# Mutations in a minibinder directed at FlgN

The target was the FlgN protein from Candidatus Kryptonia.

Target sequence: MESAKAKELLLEFKDKLKLFKSIAKEKQTAIIEFDHDRLEDIIGQEELLLEEISELEKKFISDFGRNNLKTLIEDNVELKMLRTDLEREIEEIKKLSAENKYLISHSLVFVRKLIELYGGENKINVKV

Starting binder sequence: MKKEEIKKKFLELLLELESAREKYIELVYGHPFNNPEDAEKAREEIKKILKELRKMIKKLKKA

In silico complex, binder last:
Amino acid sequence: MESAKAKELLLEFKDKLKLFKSIAKEKQTAIIEFDHDRLEDIIGQEELLLEEISELEKKFISDFGRNNLKTLIEDNVELKMLRTDLEREIEEIKKLSAENKYLISHSLVFVRKLIELYGGENKINVKV
Amino acid sequence: MKKEEIKKKFLELLLELESAREKYIELVYGHPFNNPEDAEKAREEIKKILKELRKMIKKLKKA
């Protein structure tokens, strides 16, 4: 009964991690295109997902208290396999996040350079 | 010039968001549900960043 509840909550958390991964992939295209309407929609999806994860966290604490997840899954093969799945999803999310950070940083360098060129050191070439 | 400054601020906030999200996921999973106060603080930081991002999107629509 306790392990069945833990399995259910971890499966729901896995589903939320898959959603984070999907959002991270969609964000890559929107960043490259600087599509602010699409980014606004993505940001809204992300905000809803944070609330859902918060509800899962509260439910886990209510059901299991401050018990360590490691202790709950120690002798349960099914929960150990699910933990491995969660770790895989998190690593994929980290990889996508690093790619998104790279894309954002590259865009920042470009925009900062445009601001410098128009912002005044070469006023003869650029008039406002 | 005004549009490019808004774009810069928007991109800076997006970078902050990526970092704040990573921190939140690490807090929720890495220390499984045993410090909800830290997770809640991280979630509130993300909400602040999202609010600022929406302000920038509104400005971009006007520009």
């Amino acid at each position: 009964m306790e392990s069945a509840k833990a399995k259910e909550l971890l499966l729901e958390f896995k589903d939320k991690l898959k959603l984070f991964k999907s959002i991270a992939k969609e964000k890559q295209t929107a960043i490259i295109e600087f599509d602010h309407d699409r980014l606004e929609d993505i940001i809204g999806q992300e905000e809803l997902l944070l609330e859902e994860i918060s509800e899962l966290e509260k439910k886990f604490i209510s059901d299991f208290g401050r018990n360590n997840l490691k202790t709950l899954i120690e002798d349960n093969v099914e929960l150990k396999m699910l933990r491995t799945d969660l770790e895989r999803e998190i690593e994929e999310i980290k990889k996508l996040s690093a790619e998104n950070k790279y894309l954002i940083s590259h865009s920042l360098v470009f925009v900062r350079k445009l601001i410098e060129l128009y912002g005044g050191e070469n006023k003869i070439n650029v008039k406002v | 010039m005004k549009k490019e400054e808004i774009k810069k601020k928007f991109l800076e906030l997006l970078l902050e968001l990526e970092s704040a999200r990573e921190k939140y996921i690490e807090l929720v999973y890495g220390h499984p549900f045993n410090n909800p106060e830290d997770a809640e603080k991280a979630r509130e930081e993300i909400k602040k960043i999202l609010k600022e991002l929406r302000k920038m999107i509104k400005k971009l629509k006007k520009a």

All structures and binding effects described here were computed, and only experiments could confirm them.

1. The first mutant changed the starting binder from L to V at position 15 and E to K at position 18. Predicted affinity decreased. The shorter V15 lost contact with target K101 and only grazed I104, while K18 gave up a salt bridge to target K27 and a hydrogen bond to S97. Either loss could have contributed, and the starting design remained the running best.

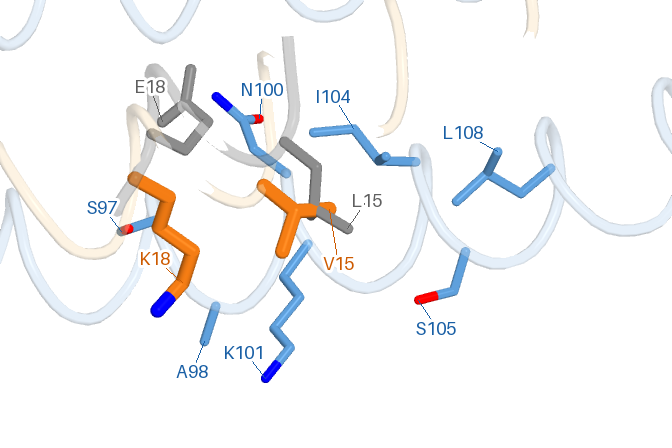
L to V at position 15 and E to K at position 18 near target S97, K101 and I104, with old side chains gray, new ones orange and target residues blue. Each close-up shows one of several predicted models, with close polar atoms joined by dashes; the text counts only contacts that most of the models share.

2. With E to D at position 18 and S to I at position 19, the modelled interaction got weaker. D18 still paired with target K27 but lost the hydrogen bond to S97, perhaps through its shorter reach. I19, like the serine, scarcely met target K101. Neither mutation was kept.

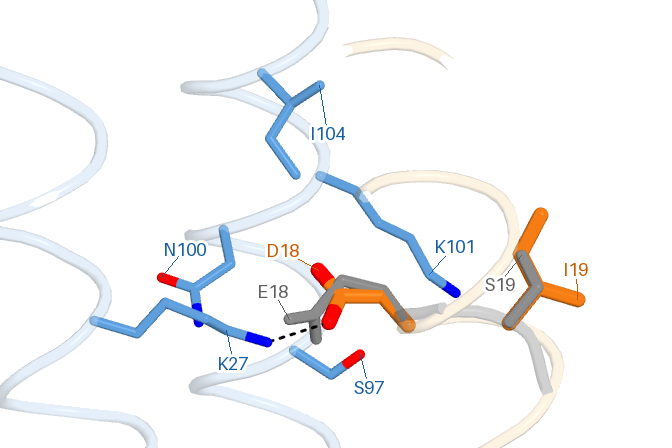
E to D at position 18 and S to I at position 19, near target K27, S97 and K101.

3. Y to D at position 24 was combined with P to L at position 32. The modelled interface deteriorated sharply, and the mutant was discarded. Y24, in the binder's first helix, had rested against target L50 and I53, whereas aspartate hardly reached L50, probably leaving a charge beside poorly covered hydrophobic surface. Loop residue 32 shifted from target L69 to F60.

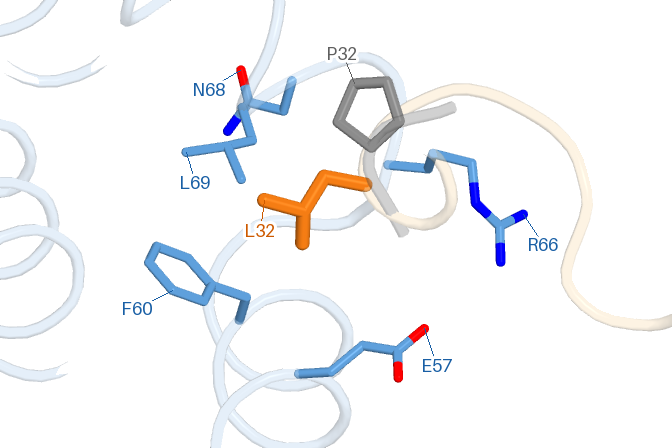
P to L at position 32, near target F60 and L69.

4. Pairing R to Y at position 21 with P to L at position 32 left predicted affinity about the same, and the running best stood. Y21 kept contact with target F20 and replaced the salt bridge to E46 with a hydrogen bond. The tolerance of L32 here suggested that D24 had been the main liability in the previous mutant.

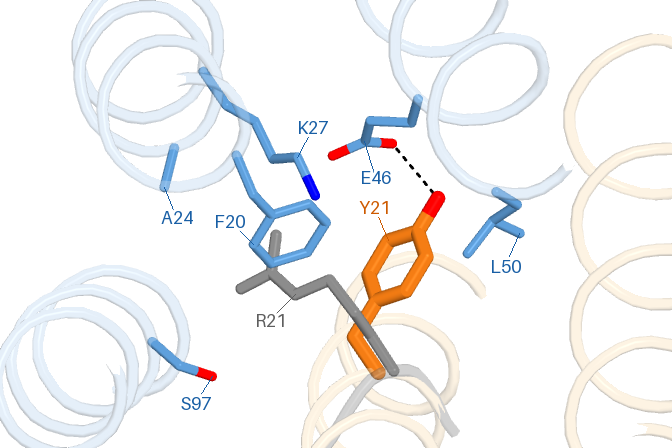
R to Y at position 21, near target F20 and E46.

5. After E to W at position 18 and K to N at position 61, the modelled interaction was essentially unchanged, and neither was retained. W18 traded polar bonds for packing against target A24, L96, S97 and N100. N61 lost salt bridges to target D37 and E40 and met H36. Gains and losses may have cancelled.

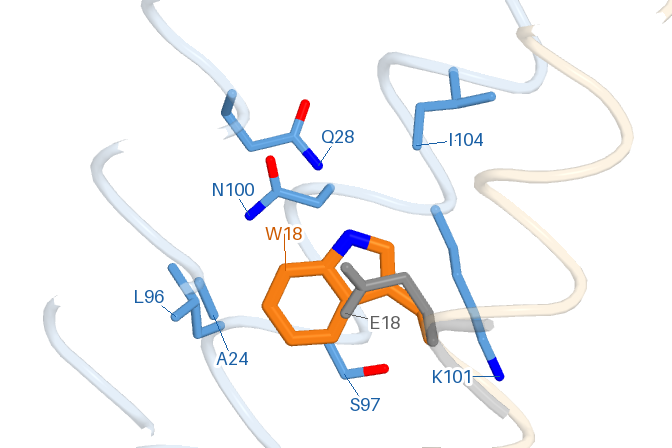
E to W at position 18, near target A24, L96 and N100.

6. R to Q at position 21 and R to L at position 43 increased predicted affinity, making this mutant the running best. Q21 hydrogen-bonded to target E46 and lay against F20 and L50, without holding a positive charge near K27. L43, in the binder's second helix, gave up polar bonds to target S54 and E57 and made little contact. Relief of repulsion was a plausible cause, though the mutations were not tested separately.

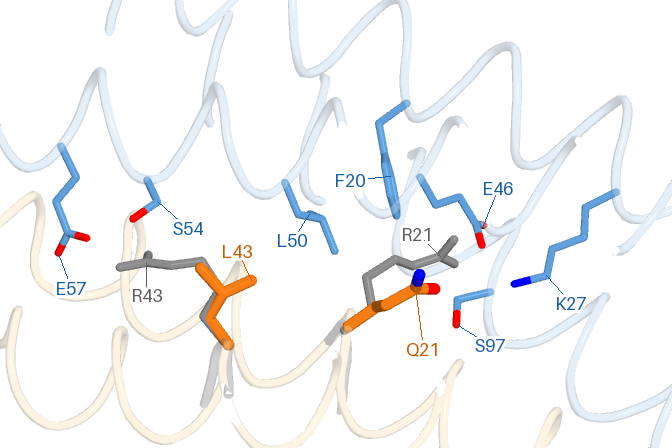
R to Q at position 21 and R to L at position 43, near target K27, E46, L50 and S54.

7. The next mutant carried K to R at position 7 and E to R at position 22. Predicted affinity held steady, and both were dropped. R7 preserved contacts with target F34 and V111. R22 lost a salt bridge to target K101 and brought like charge near K94, possibly offset by a new hydrogen bond from binder S19 to target K101.

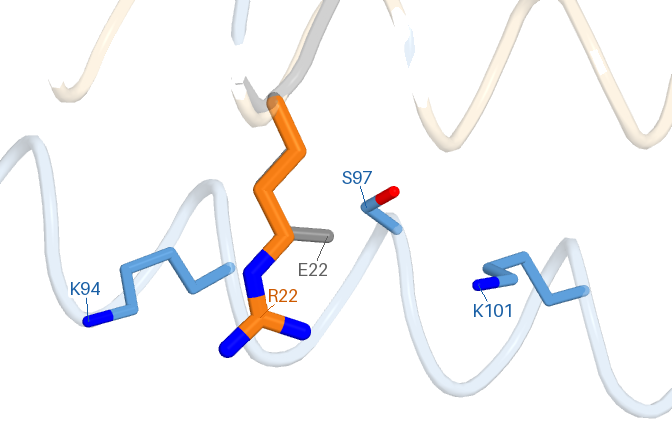
E to R at position 22, near target K94 and K101.

8. I to H at position 25 and N to D at position 34 made no appreciable difference to the modelled interface and were not adopted. Histidine met target F20 and I90 as isoleucine had. Residue 34 still bonded to target R66 through its backbone, an interaction that needs no particular side chain.

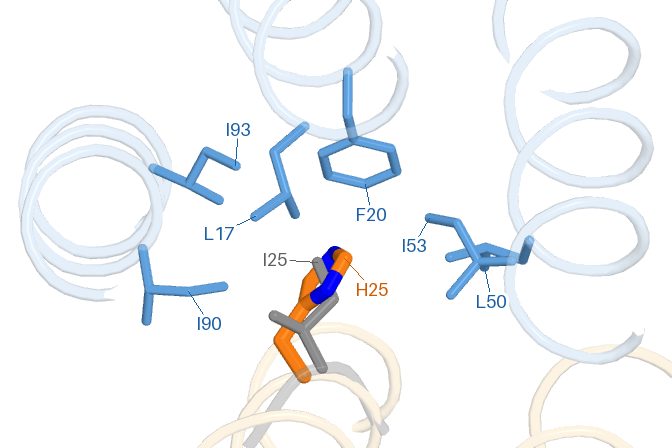
I to H at position 25, near target F20 and I90.

9. With F to R at position 33 and K to E at position 47, predicted affinity stayed similar, so the running best was retained. Binder F33 had nestled among target L10, F13, F60 and their neighbours, and binder K47 had paired with target E51. Neither replacement made a lasting contact, and the contacts did not explain why this cost so little.

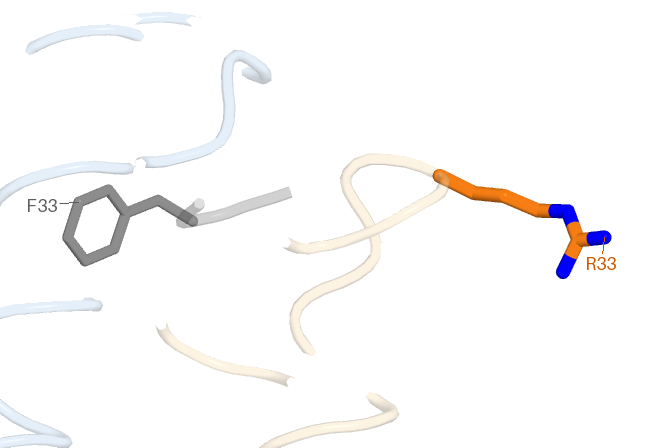
F to R at position 33, with the old binder overlaid on the new pose and no target residue near enough to draw.

10. E to D at position 26 and L to M at position 60 left the modelled interaction about as strong and were set aside. Both conserved the local chemistry: D26 kept the salt bridge to target K94, though with less packing, and M60 still lay against target F34 and H36.

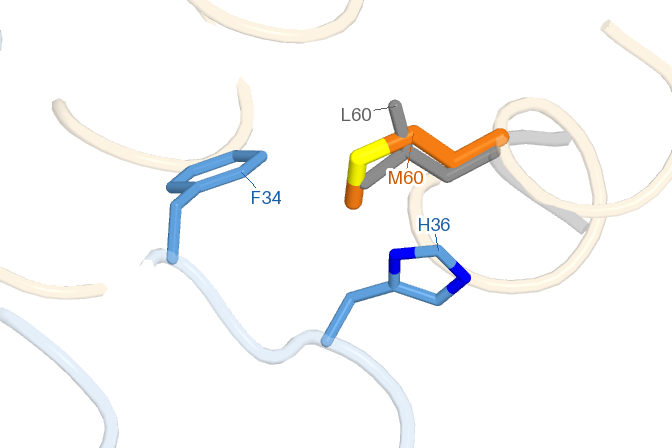
L to M at position 60, beside target F34 and H36.

11. F to L at position 10 came with E to R at position 18. Predicted affinity hardly moved, and neither was kept. Binder L10 held target F34 but lost L39. R18 lost the salt bridge to target K27 and approached the positive K101, but still hydrogen-bonded to S97. Removing an acidic group near target E46 may have compensated.

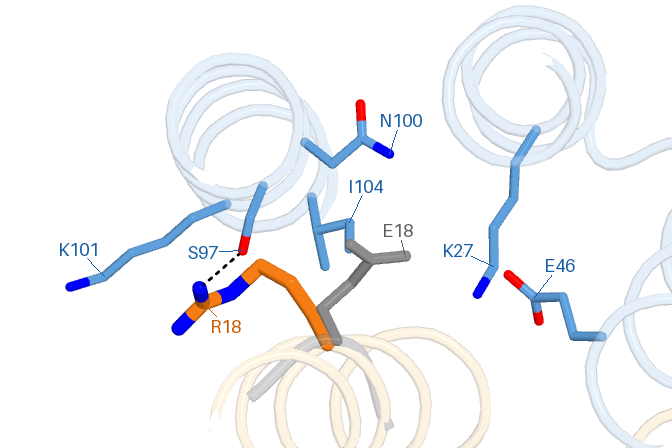
E to R at position 18, near target K27, S97 and K101.

12. A mutant with L to M at position 15 and K to Q at position 61 gave a comparable modelled interface and was not pursued. M15 extended its contacts to target S105. Q61 replaced salt bridges to target D37 and E40 with hydrogen bonds, suggesting that a neutral polar group sufficed there.

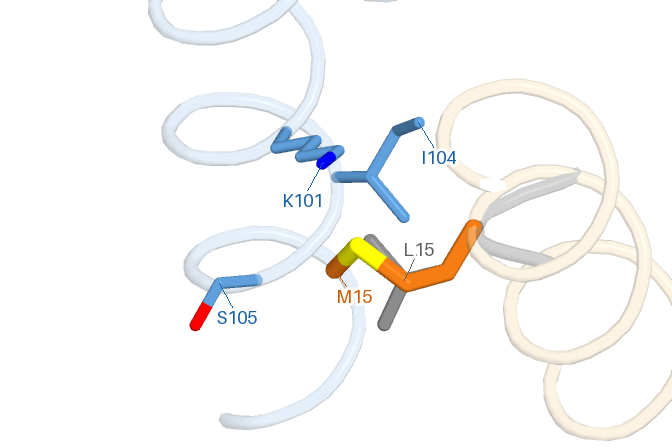
L to M at position 15, near target K101, I104 and S105.

13. With Y to F at position 24 and Y to W at position 29, the modelled interaction got stronger, and this mutant became the running best. F24 lost tyrosine's hydrogen bonds to the target backbone but covered L50, I53 and S54. W29 also gave up a hydrogen bond, while keeping contact with target L86 and I90 and adding packing against L10, F13, L69 and R83. Fuller coverage of this hydrophobic patch probably helped, although neither mutation was isolated.

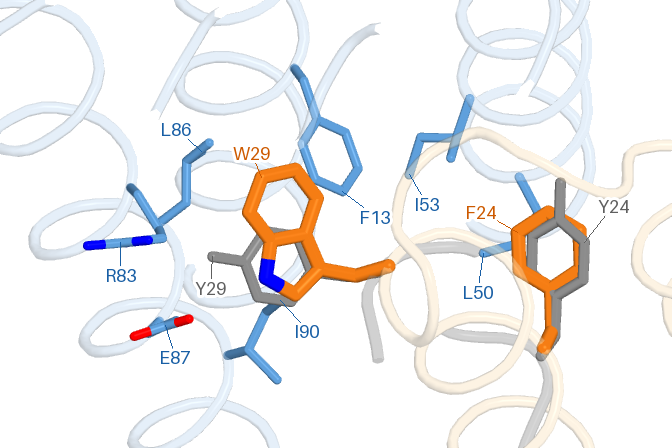
Y to F at position 24 and Y to W at position 29, near target F13, L50, I53 and L86.

14. K to E at position 8 and I to V at position 46 had little effect on predicted affinity and were not carried forward. E8 formed a salt bridge with target R112, and V46 still touched target L50. The new charge pair may have gained little over interacting with water.

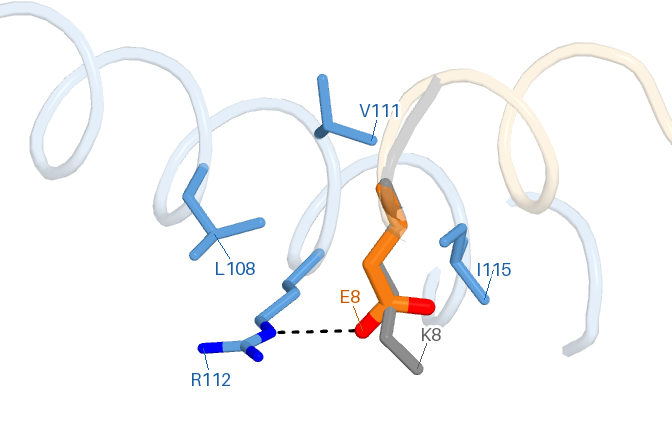
K to E at position 8, near target L108, R112 and I115.

15. Following E to I at position 18 and L to R at position 50, the modelled interface was much as before, and the running best stood. I18 replaced polar bonds with packing against target S97 and N100, while R50 added a salt bridge to target E47. Binder K7 and F10 lost contact with target F34, perhaps cancelling any gain.

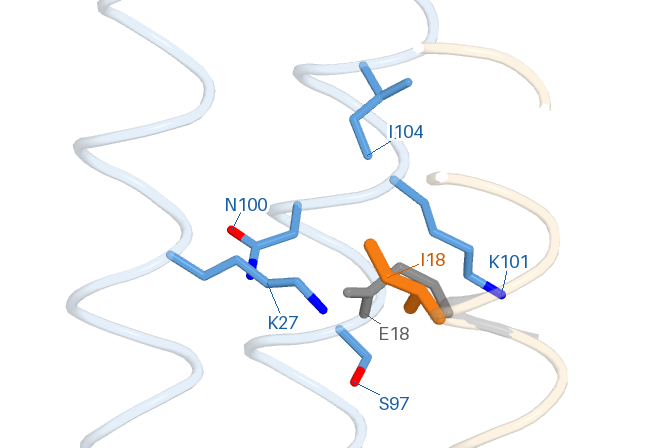
E to I at position 18, near target S97, N100 and K101.

16. E to K at position 4 and N to Q at position 35 left predicted affinity level, and neither was adopted. K4 reached target L114 and Y118 as well as I115, without evident benefit. Q35 kept a backbone hydrogen bond to target E57, consistent with its side chain mattering little.

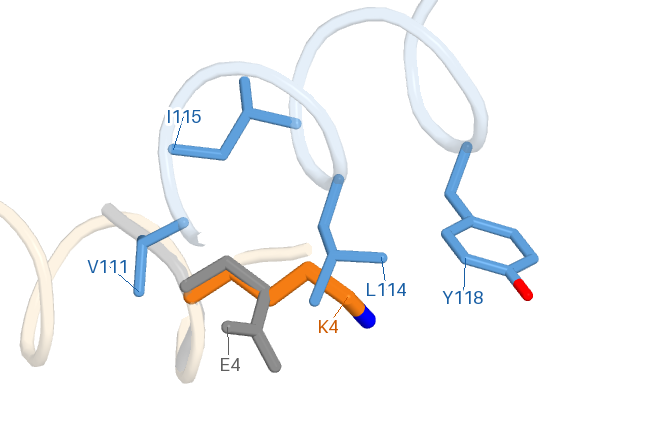
E to K at position 4, near target L114, I115 and Y118.

17. With L to I at position 17 and V to L at position 28, the modelled interface deteriorated, and both were rejected. I17 settled against target I43, and L28 added target E57 to its contacts with F13 and I53. However, binder Q21 and I25 lost contact with target L50 and F20, respectively, so the new shapes may have disturbed neighbouring packing.

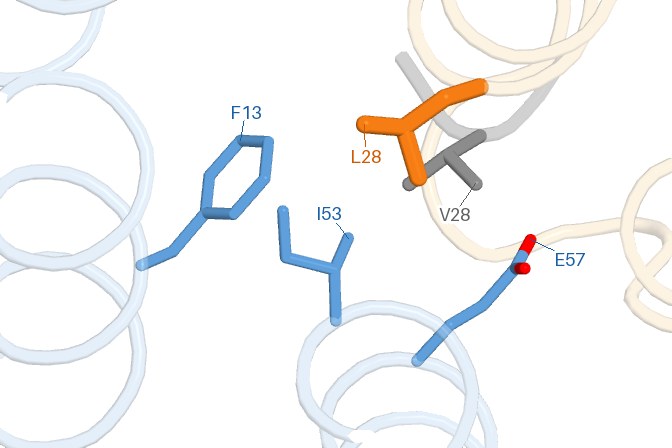
V to L at position 28, near target F13, I53 and E57.

The best design overall was mutant 13, which carried Q21, F24, W29 and L43 and had a far stronger modelled interaction than the starting binder.

Final binder sequence: MKKEEIKKKFLELLLELESAQEKFIELVWGHPFNNPEDAEKALEEIKKILKELRKMIKKLKKA

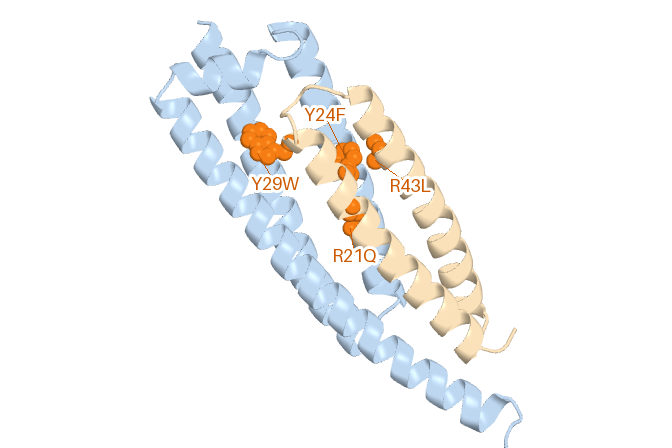
The final complex, with the target pale blue, the binder pale orange and side chains that differ from the start as orange spheres.

The predictions favored a binder that covered FlgN's hydrophobic helical surface, with an aromatic ring at position 24 against target L50 and I53, and a large aromatic at position 29 among target L10, F13, L69, L86 and I90. They also favored replacing two arginines together, with a neutral hydrogen-bonding residue at position 21, near target K27 and E46, and leucine at position 43. Nonpolar binder residues 10, 11, 14 and 15 extended the interface over target F34 and I104, while binder E12, E26 and R54 complemented target R112, K94 and E47. Positions 18 and 61 accepted varied chemistry in several pairings, and added salt bridges brought no clear predicted gain.

The change most worth avoiding appeared to be a small charged residue at position 24. The predictions also disfavored three binder combinations: V15 with K18, D18 with I19, and I17 with L28.